Mutating a nanobody against endoribonuclease EndoA

The starting design is a 121-residue nanobody modelled against EndoA, an endoribonuclease from an unclassified Clostridium. It lies across a patch of the target's strands and the neighbouring loops. All structures here are predicted, and each outcome comes from comparing computed interfaces, not from measurement.

Target sequence: MKKEKYEIGDIVFVSKYKYENGEDGNNHLFVIISNDNEYIPIEYFGMIVSSQIKKAKYKSNVKIIKNNENGLHQDSIVKCDYIYKFPSKNIVMKIGRVDIDDYLKFIEIYNKFLEKVNEKITEKINL

Starting nanobody: EVQLVESGGGLVQPGGSLRLSCAASGRTDGIRYAGWFRQAPGKGRELVASISMRRPLTYYPDSVEGRFTISRDNAKRMVYLQMNSLRAEDTAVYYCAALTLSEGYEWSEYWGQGTQVTVSS

Structure prediction before any mutation:
């Protein structure tokens, strides 16, 4: 794949990515949240975009409505509880881009989730 | 399953034009996005255009923007690439690809076999 620069908020289709446990995932939409801070990034970080709209009931999932800017084929959810890593070479297509308000909401929910995890870890360690 | 077949490649002079066609067959109702890619000898495959099958949205990298246009005809199950102002560096095998979503919410990607485009005097 040719190196291209993708921006924060871009929705992309990724052929292969990594779960936190090191296992491979295949064929999913992501919203790009950050990158490796290189001039032309070789790695990106993203949240899963899922077409399983009923999962919007979960607190860490955010519903997004399809529009011409985000390019979504249907209303979708963003799973804000995990950030996945994938190399730029595994990005197959750019689908569209979320607006700044949606991006800020994803980050807010991710940070709240991270706070809850840290609280549980601290309780177990008695720190 | 989806099968993709490209056509329309050939030899053209610099500055010329070609129109590539991609015919989809099989279970095509699941296709959500399609794209054209190219691969020159000794180089990696690169995206040159993509299109949403349900929204009026297209994407082009800088190298072809203004010269290439992707379009679709959903009734005929066709995706096209109009290539204008062709240059020697556009010489490559051109591939059509489709991204499908199943009823079980699983994505798949399907690729054609490619069509050769050669830009030479």

Numbering runs sequentially along each chain, not by an antibody scheme. On the strands, binder F37, S50 and L99 gather around target M93, while W107 rests against target F13, N27 and L29. Among the loops, CDR1 residues R32 and Y33 meet target H73, CDR2 residues R55 and L57 meet target N68, and Y105 in CDR3 leans on target S51 and Q52. This design is the first baseline, and any candidate that outranks the baseline replaces it.

The first candidate, R55L in CDR2, ranks far lower and is dropped. The arginine lies against target N67 and hydrogen-bonds to N68, despite the nearby positive charge of target K66. Leucine has no polar group to make that bond, but the prediction cannot place this candidate reliably, so the cause remains uncertain.

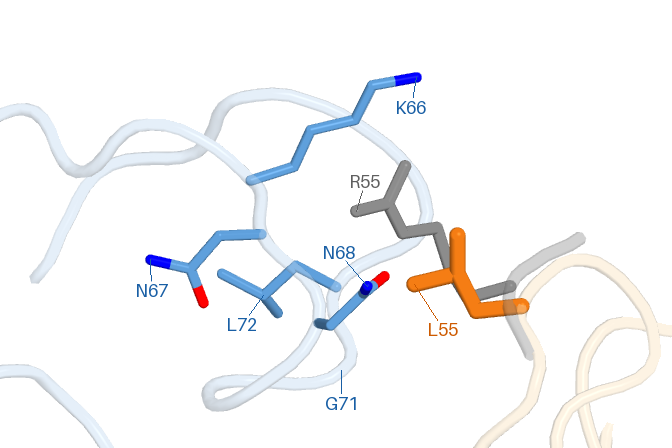
Binder mutation R55L beside target K66, N67 and N68, with the old side chain gray, the new one orange and target residues blue. These views use one predicted model apiece and draw its polar contacts as dashes; the text follows the consensus of the predictions, so the two can differ.

L101Q in CDR3 comes out ahead in the prediction and becomes the baseline. The leucine only grazes target S51 and H73, whereas glutamine hydrogen-bonds to target S51 and Q74. An amide probably suits this polar patch better than a hydrocarbon does. CDR2 also adjusts: binder R54 reaches target H73, and R55 bonds to the backbone of target L72.

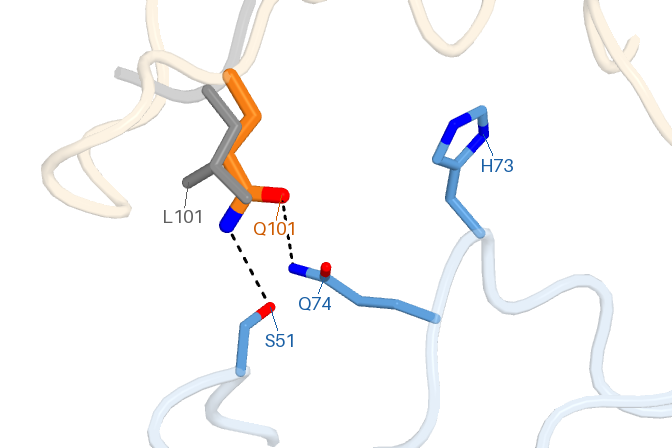
Binder mutation L101Q with target S51, H73 and Q74.

S108G in CDR3 ranks about level with the baseline, so serine stays. Both residues only brush target N27, which suggests that the hydroxyl contributes little.

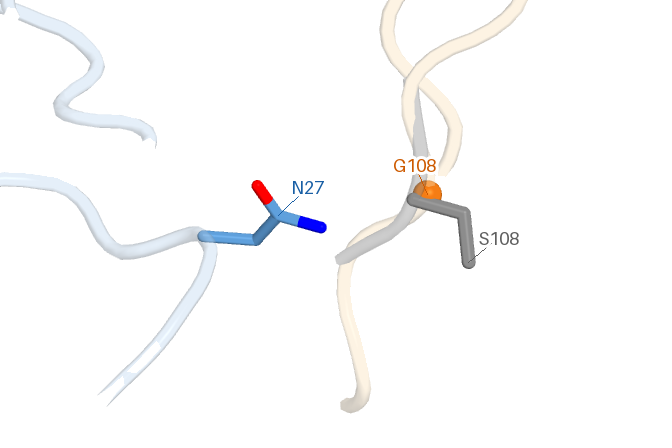
Binder mutation S108G near target N27.

R55K/Y105V is expected to be a weaker binder and is set aside. Lysine keeps the charge and touches target N68 and G71, but lacks the arginine's hydrogen bonds to target N68 and the L72 backbone. Valine, much shorter than tyrosine, gives up the contact with target S51 and Q52. Either loss could be responsible.

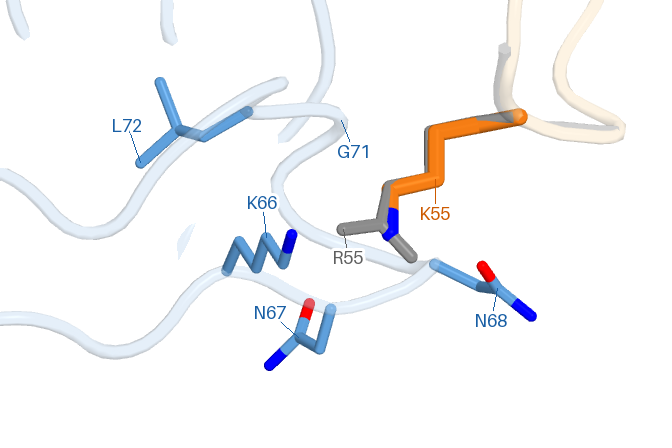
Binder mutation R55K with target K66, N67, N68, G71 and L72.

R55V alone falls behind in the prediction and is not kept. Valine touches only target N68, where arginine stretches along the loop from target K66 to L72. Binder R54 picks up bonds to the backbone of target N67 and L72, but binder P56 and L57 come away from N68. The short, branched side chain may seat CDR2 less well.

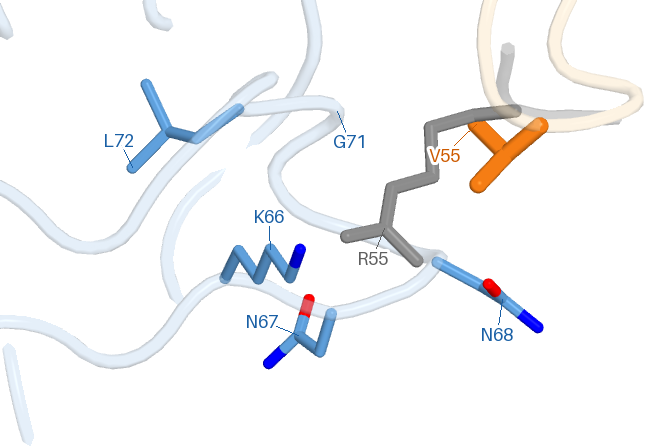
Binder mutation R55V with target K66, N67, N68, G71 and L72.

S52N in CDR2 ranks higher and joins L101Q in the baseline. Serine makes no lasting contact, while asparagine hydrogen-bonds to target H73 and the backbone of G71. The slightly longer side chain appears to bridge a gap that serine cannot. Nearby, binder Y33 settles against target H73, and binder R32 now bonds to that histidine through its backbone instead of its side chain.

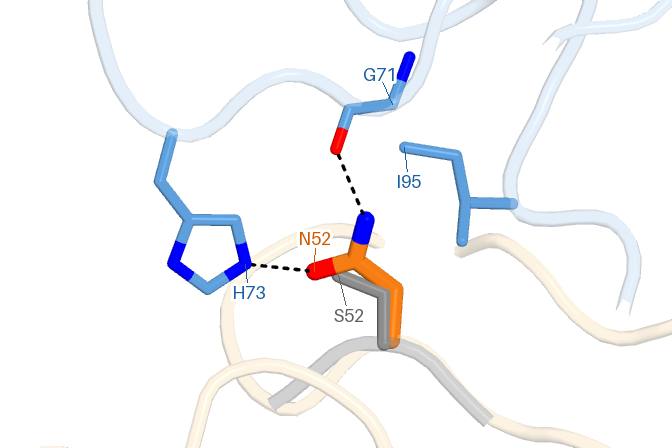
Binder mutation S52N among target G71, H73 and I95.

L57K/E109D comes out far behind in the prediction, leaving the baseline unchanged. In CDR2, lysine trades the leucine's contact with target N68 for contact with E69 and a bond to its backbone. In CDR3, glutamate skims target F13, S15, N27 and V92, while the shorter aspartate skims only N27. Binder R32 and Y33 also lose interactions with target H73, and binder L47 leaves target M93. The disturbance is broad and cannot be assigned to either mutation.

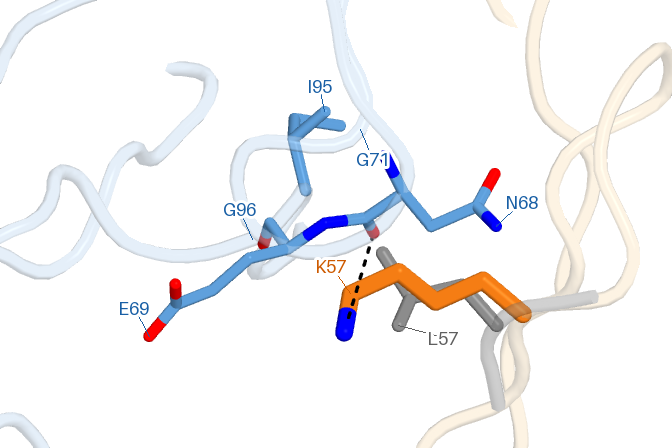
Binder mutation L57K near target N68, E69 and G71.

Y105R/S108T ranks lower and is discarded. Arginine finds no stable partner where tyrosine rests on target S51 and Q52, and binder Q101 loses its bond to S51. Threonine, like serine, hardly meets target N27. The contacts point toward the lost ring as the cause, though this pair does not isolate it.

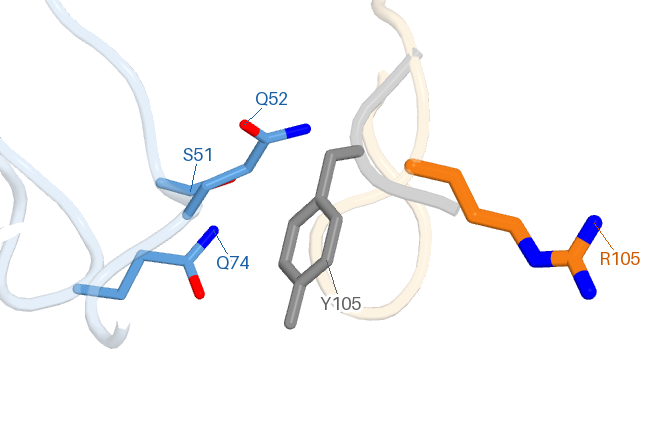
Binder mutation Y105R beside target S51, Q52 and Q74.

With S50D/Y105L, the expected result is a weaker binder, and the baseline holds. Aspartate in CDR2 keeps the serine's contact with target M93 and adds a bond to the K94 backbone. Leucine retains target Q52 but loses S51. The smaller contact there, or the cost of placing a charge against methionine, may outweigh the new bond.

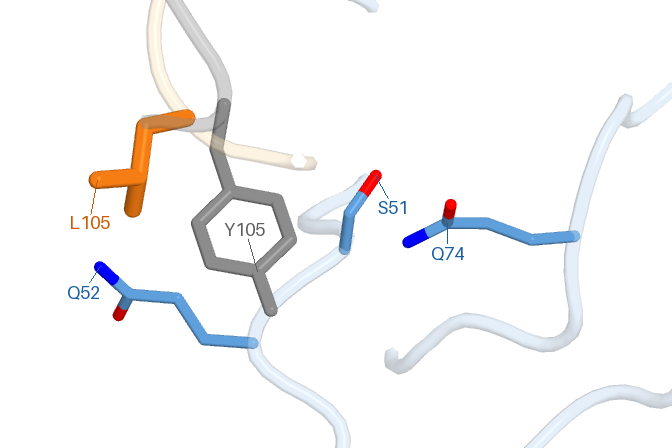
Binder mutation Y105L beside target S51, Q52 and Q74.

G30S/R54K is expected to be a stronger binder, and both mutations are carried forward. Position 30 in CDR1 has no persistent target contact before or after. At position 54, lysine lies against target H73 as arginine does, and also sits near the like charge of target K66. These contacts do not explain the gain, and neither mutation can take the credit alone.

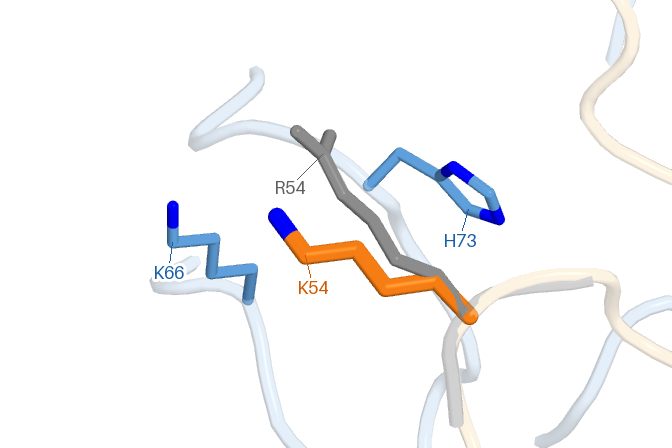
Binder mutation R54K with target K66 and H73.

N52Q ranks lower, so asparagine stays. Glutamine preserves the bond to the backbone of target G71 but loses the one to H73. Contacts around that histidine rearrange, with binder R32 and K54 losing interactions and Y33, Q101 and W107 gaining them. Since the amide is the same, the extra methylene probably makes the side chain too long for this spot.

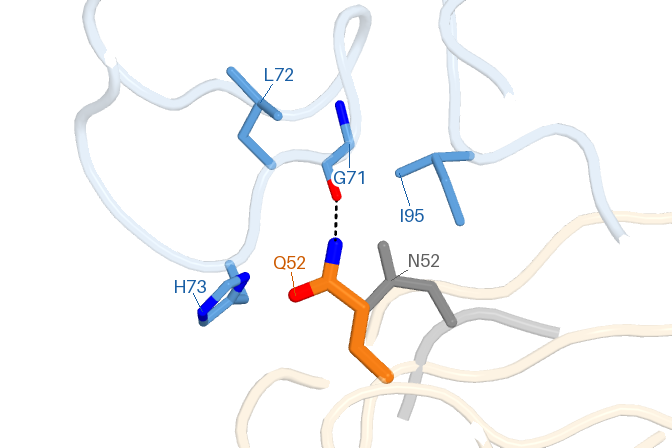
Binder mutation N52Q among target G71, L72, H73 and I95.

R55L/E109L comes out roughly even in the prediction and is not adopted. L55 touches target N68 and G71 without the arginine's hydrogen bonds, and L109 rests on target V92, which glutamate only skims. R55L ranks far lower in the starting design, so its effect depends on context. The bonds since added by binder N52 and Q101 may make the arginine less necessary, although E109L could also contribute.

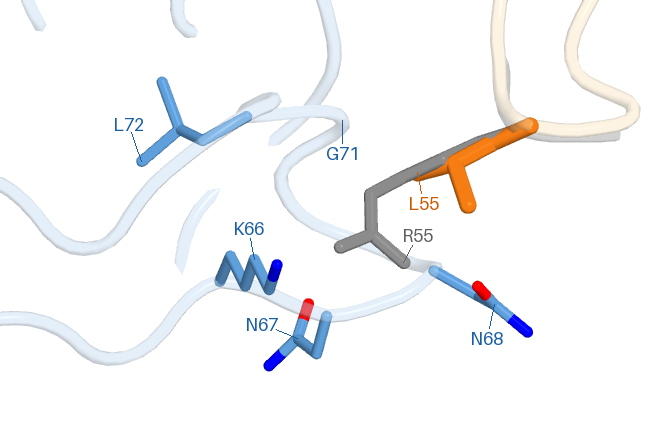
Binder mutation R55L with target K66, N67, N68, G71 and L72.

E109L on its own leaves the ranking about where it is, and glutamate stays. Leucine again settles on target V92, while binder L99 loses contact with target M93, possibly an even trade. This makes it less likely that a large benefit from E109L hides a large cost from R55L in the previous candidate.

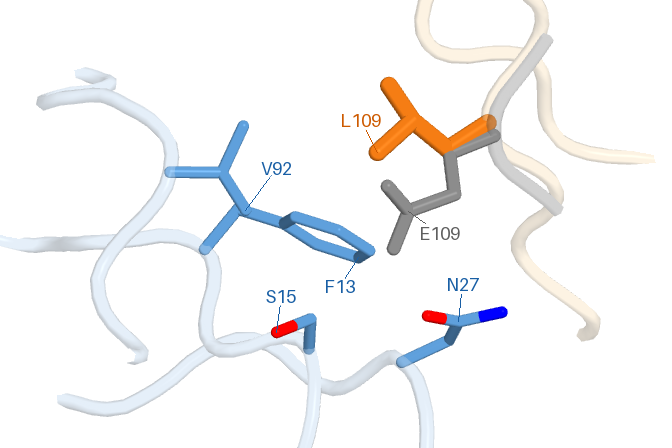
Binder mutation E109L facing target F13, S15, N27 and V92.

R32Y/S108A lands behind the baseline in the prediction and is dropped. Tyrosine still lies against target H73, but the backbone bond from position 32 disappears, as does the bond from binder N52 to that histidine. Binder Y33 and Q101 form new bonds to it, much as with N52Q. Alanine remains at the fringe of target N27. The rearrangement around target H73 is the likelier cause, though the mutations are not tested separately.

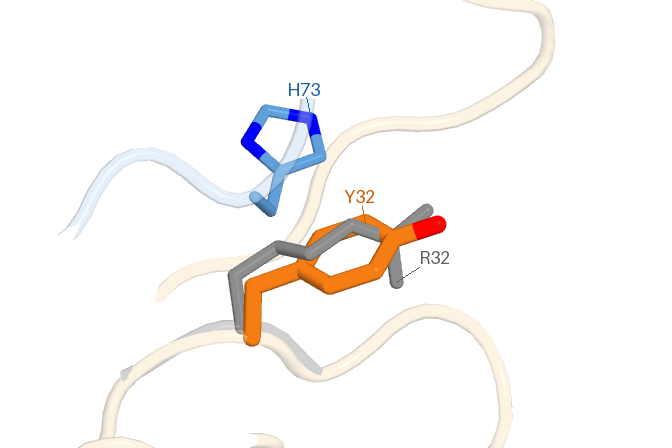
Binder mutation R32Y against target H73.

E109G ranks far lower and is not kept. Glycine loses the glutamate's light contacts with target F13, S15, N27 and V92, and over in CDR2, binder R55 lets go of target G71 and L72. Such faint contacts at position 109 hardly explain so large a drop. Because leucine is tolerated, the charge seems dispensable, and a side chain of some bulk may instead help CDR3 hold its shape.

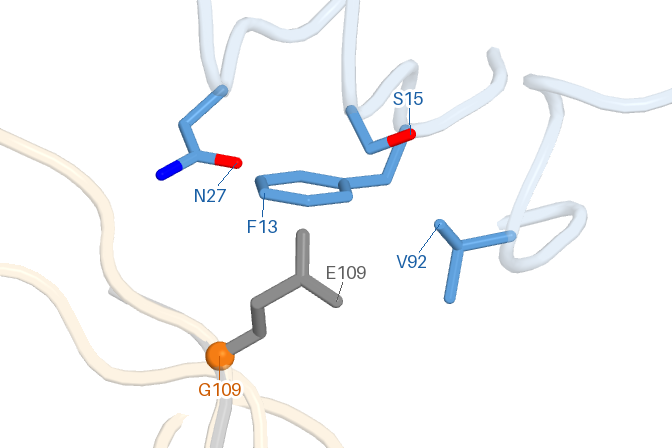
Binder mutation E109G facing target F13, S15, N27 and V92.

A34V in CDR1 makes no appreciable difference to the ranking, and alanine is retained. Either residue only grazes target M93, so the added bulk seems neither to fill a useful space nor to clash.

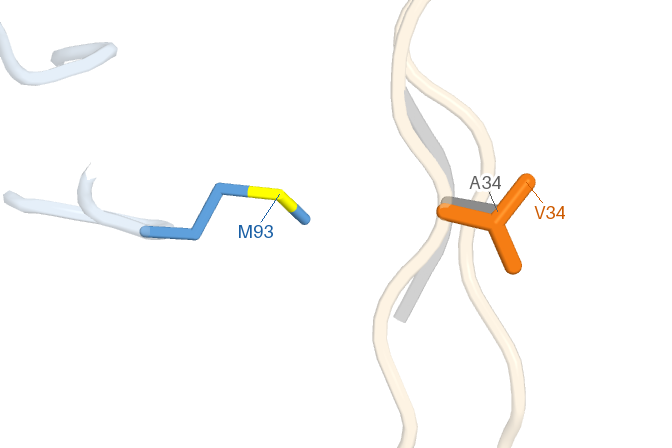
Binder mutation A34V near target M93.

N52T/Y105M is expected to be a much weaker binder and is set aside. Threonine scarcely reaches target G71 and loses the asparagine's bonds to G71 and H73, while binder R32 and Y33 shift their hold on that histidine. Methionine contacts target S51 and Q52, where the baseline tyrosine now meets only Q52. The lost bonds at binder position 52 offer the more plausible explanation, but the methionine cannot be ruled out.

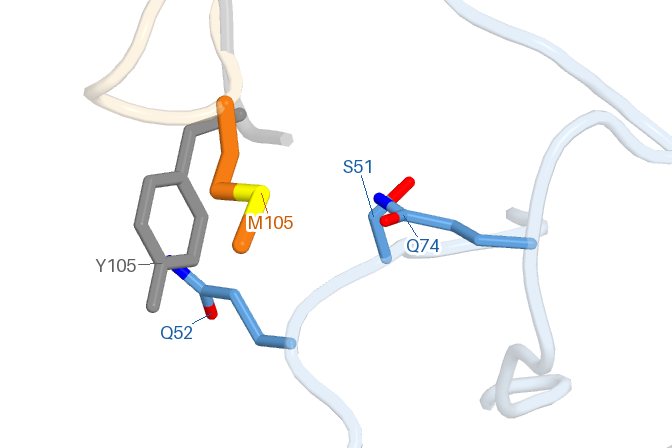
Binder mutation Y105M beside target S51, Q52 and Q74.

The best design overall carries G30S/S52N/R54K/L101Q. It ranks far higher than the starting nanobody, and its interface is predicted with confidence.

Final nanobody: EVQLVESGGGLVQPGGSLRLSCAASGRTDSIRYAGWFRQAPGKGRELVASINMKRPLTYYPDSVEGRFTISRDNAKRMVYLQMNSLRAEDTAVYYCAALTQSEGYEWSEYWGQGTQVTVSS

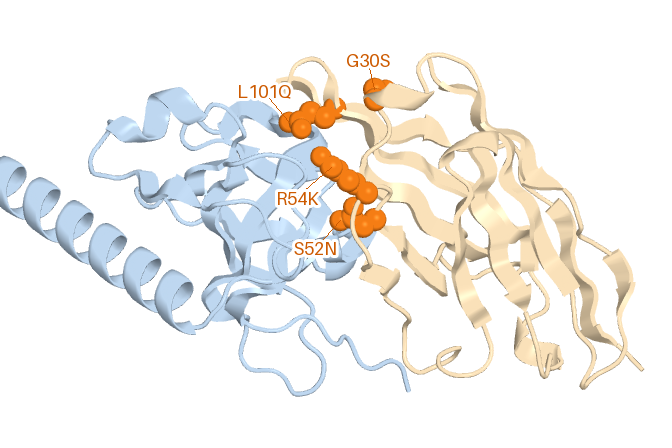
The whole final complex, with the target pale blue, the binder pale orange and the side chains that differ from the start shown as orange spheres.

Against this target, the predictions favor a binder that covers the strands with nonpolar side chains and meets the loops with hydrogen-bonding groups of suitable length. Binder F37, L47, L99 and W107 cover the patch formed by target F13, L29, V92 and M93, with Y33 and Y59 against target I95. None of these binder residues is mutated here, so their role rests on the modelled contacts alone.

The clearest gains come from amides. Asparagine at binder position 52 links target G71 and H73, and glutamine at 101 links target S51 and Q74. Binder R32, Y33 and K54 complete the group around target H73, with K54 favored only as a pair with S30. Arginine at 55 bonds along the target loop from N67 to L72 and is the safest choice, although leucine is tolerated in the improved design alongside E109L. Tyrosine is worth keeping at 105, since every candidate replacing it ranks lower, though each also carries another mutation. Position 109 accepts glutamate or leucine.

The predictions argue against glycine at 109, valine at 55 and the longer glutamine at 52. They also favor leaving the arrangement around target H73 intact in the final design, because candidates that disturb it rank lower even when they gain new hydrogen bonds.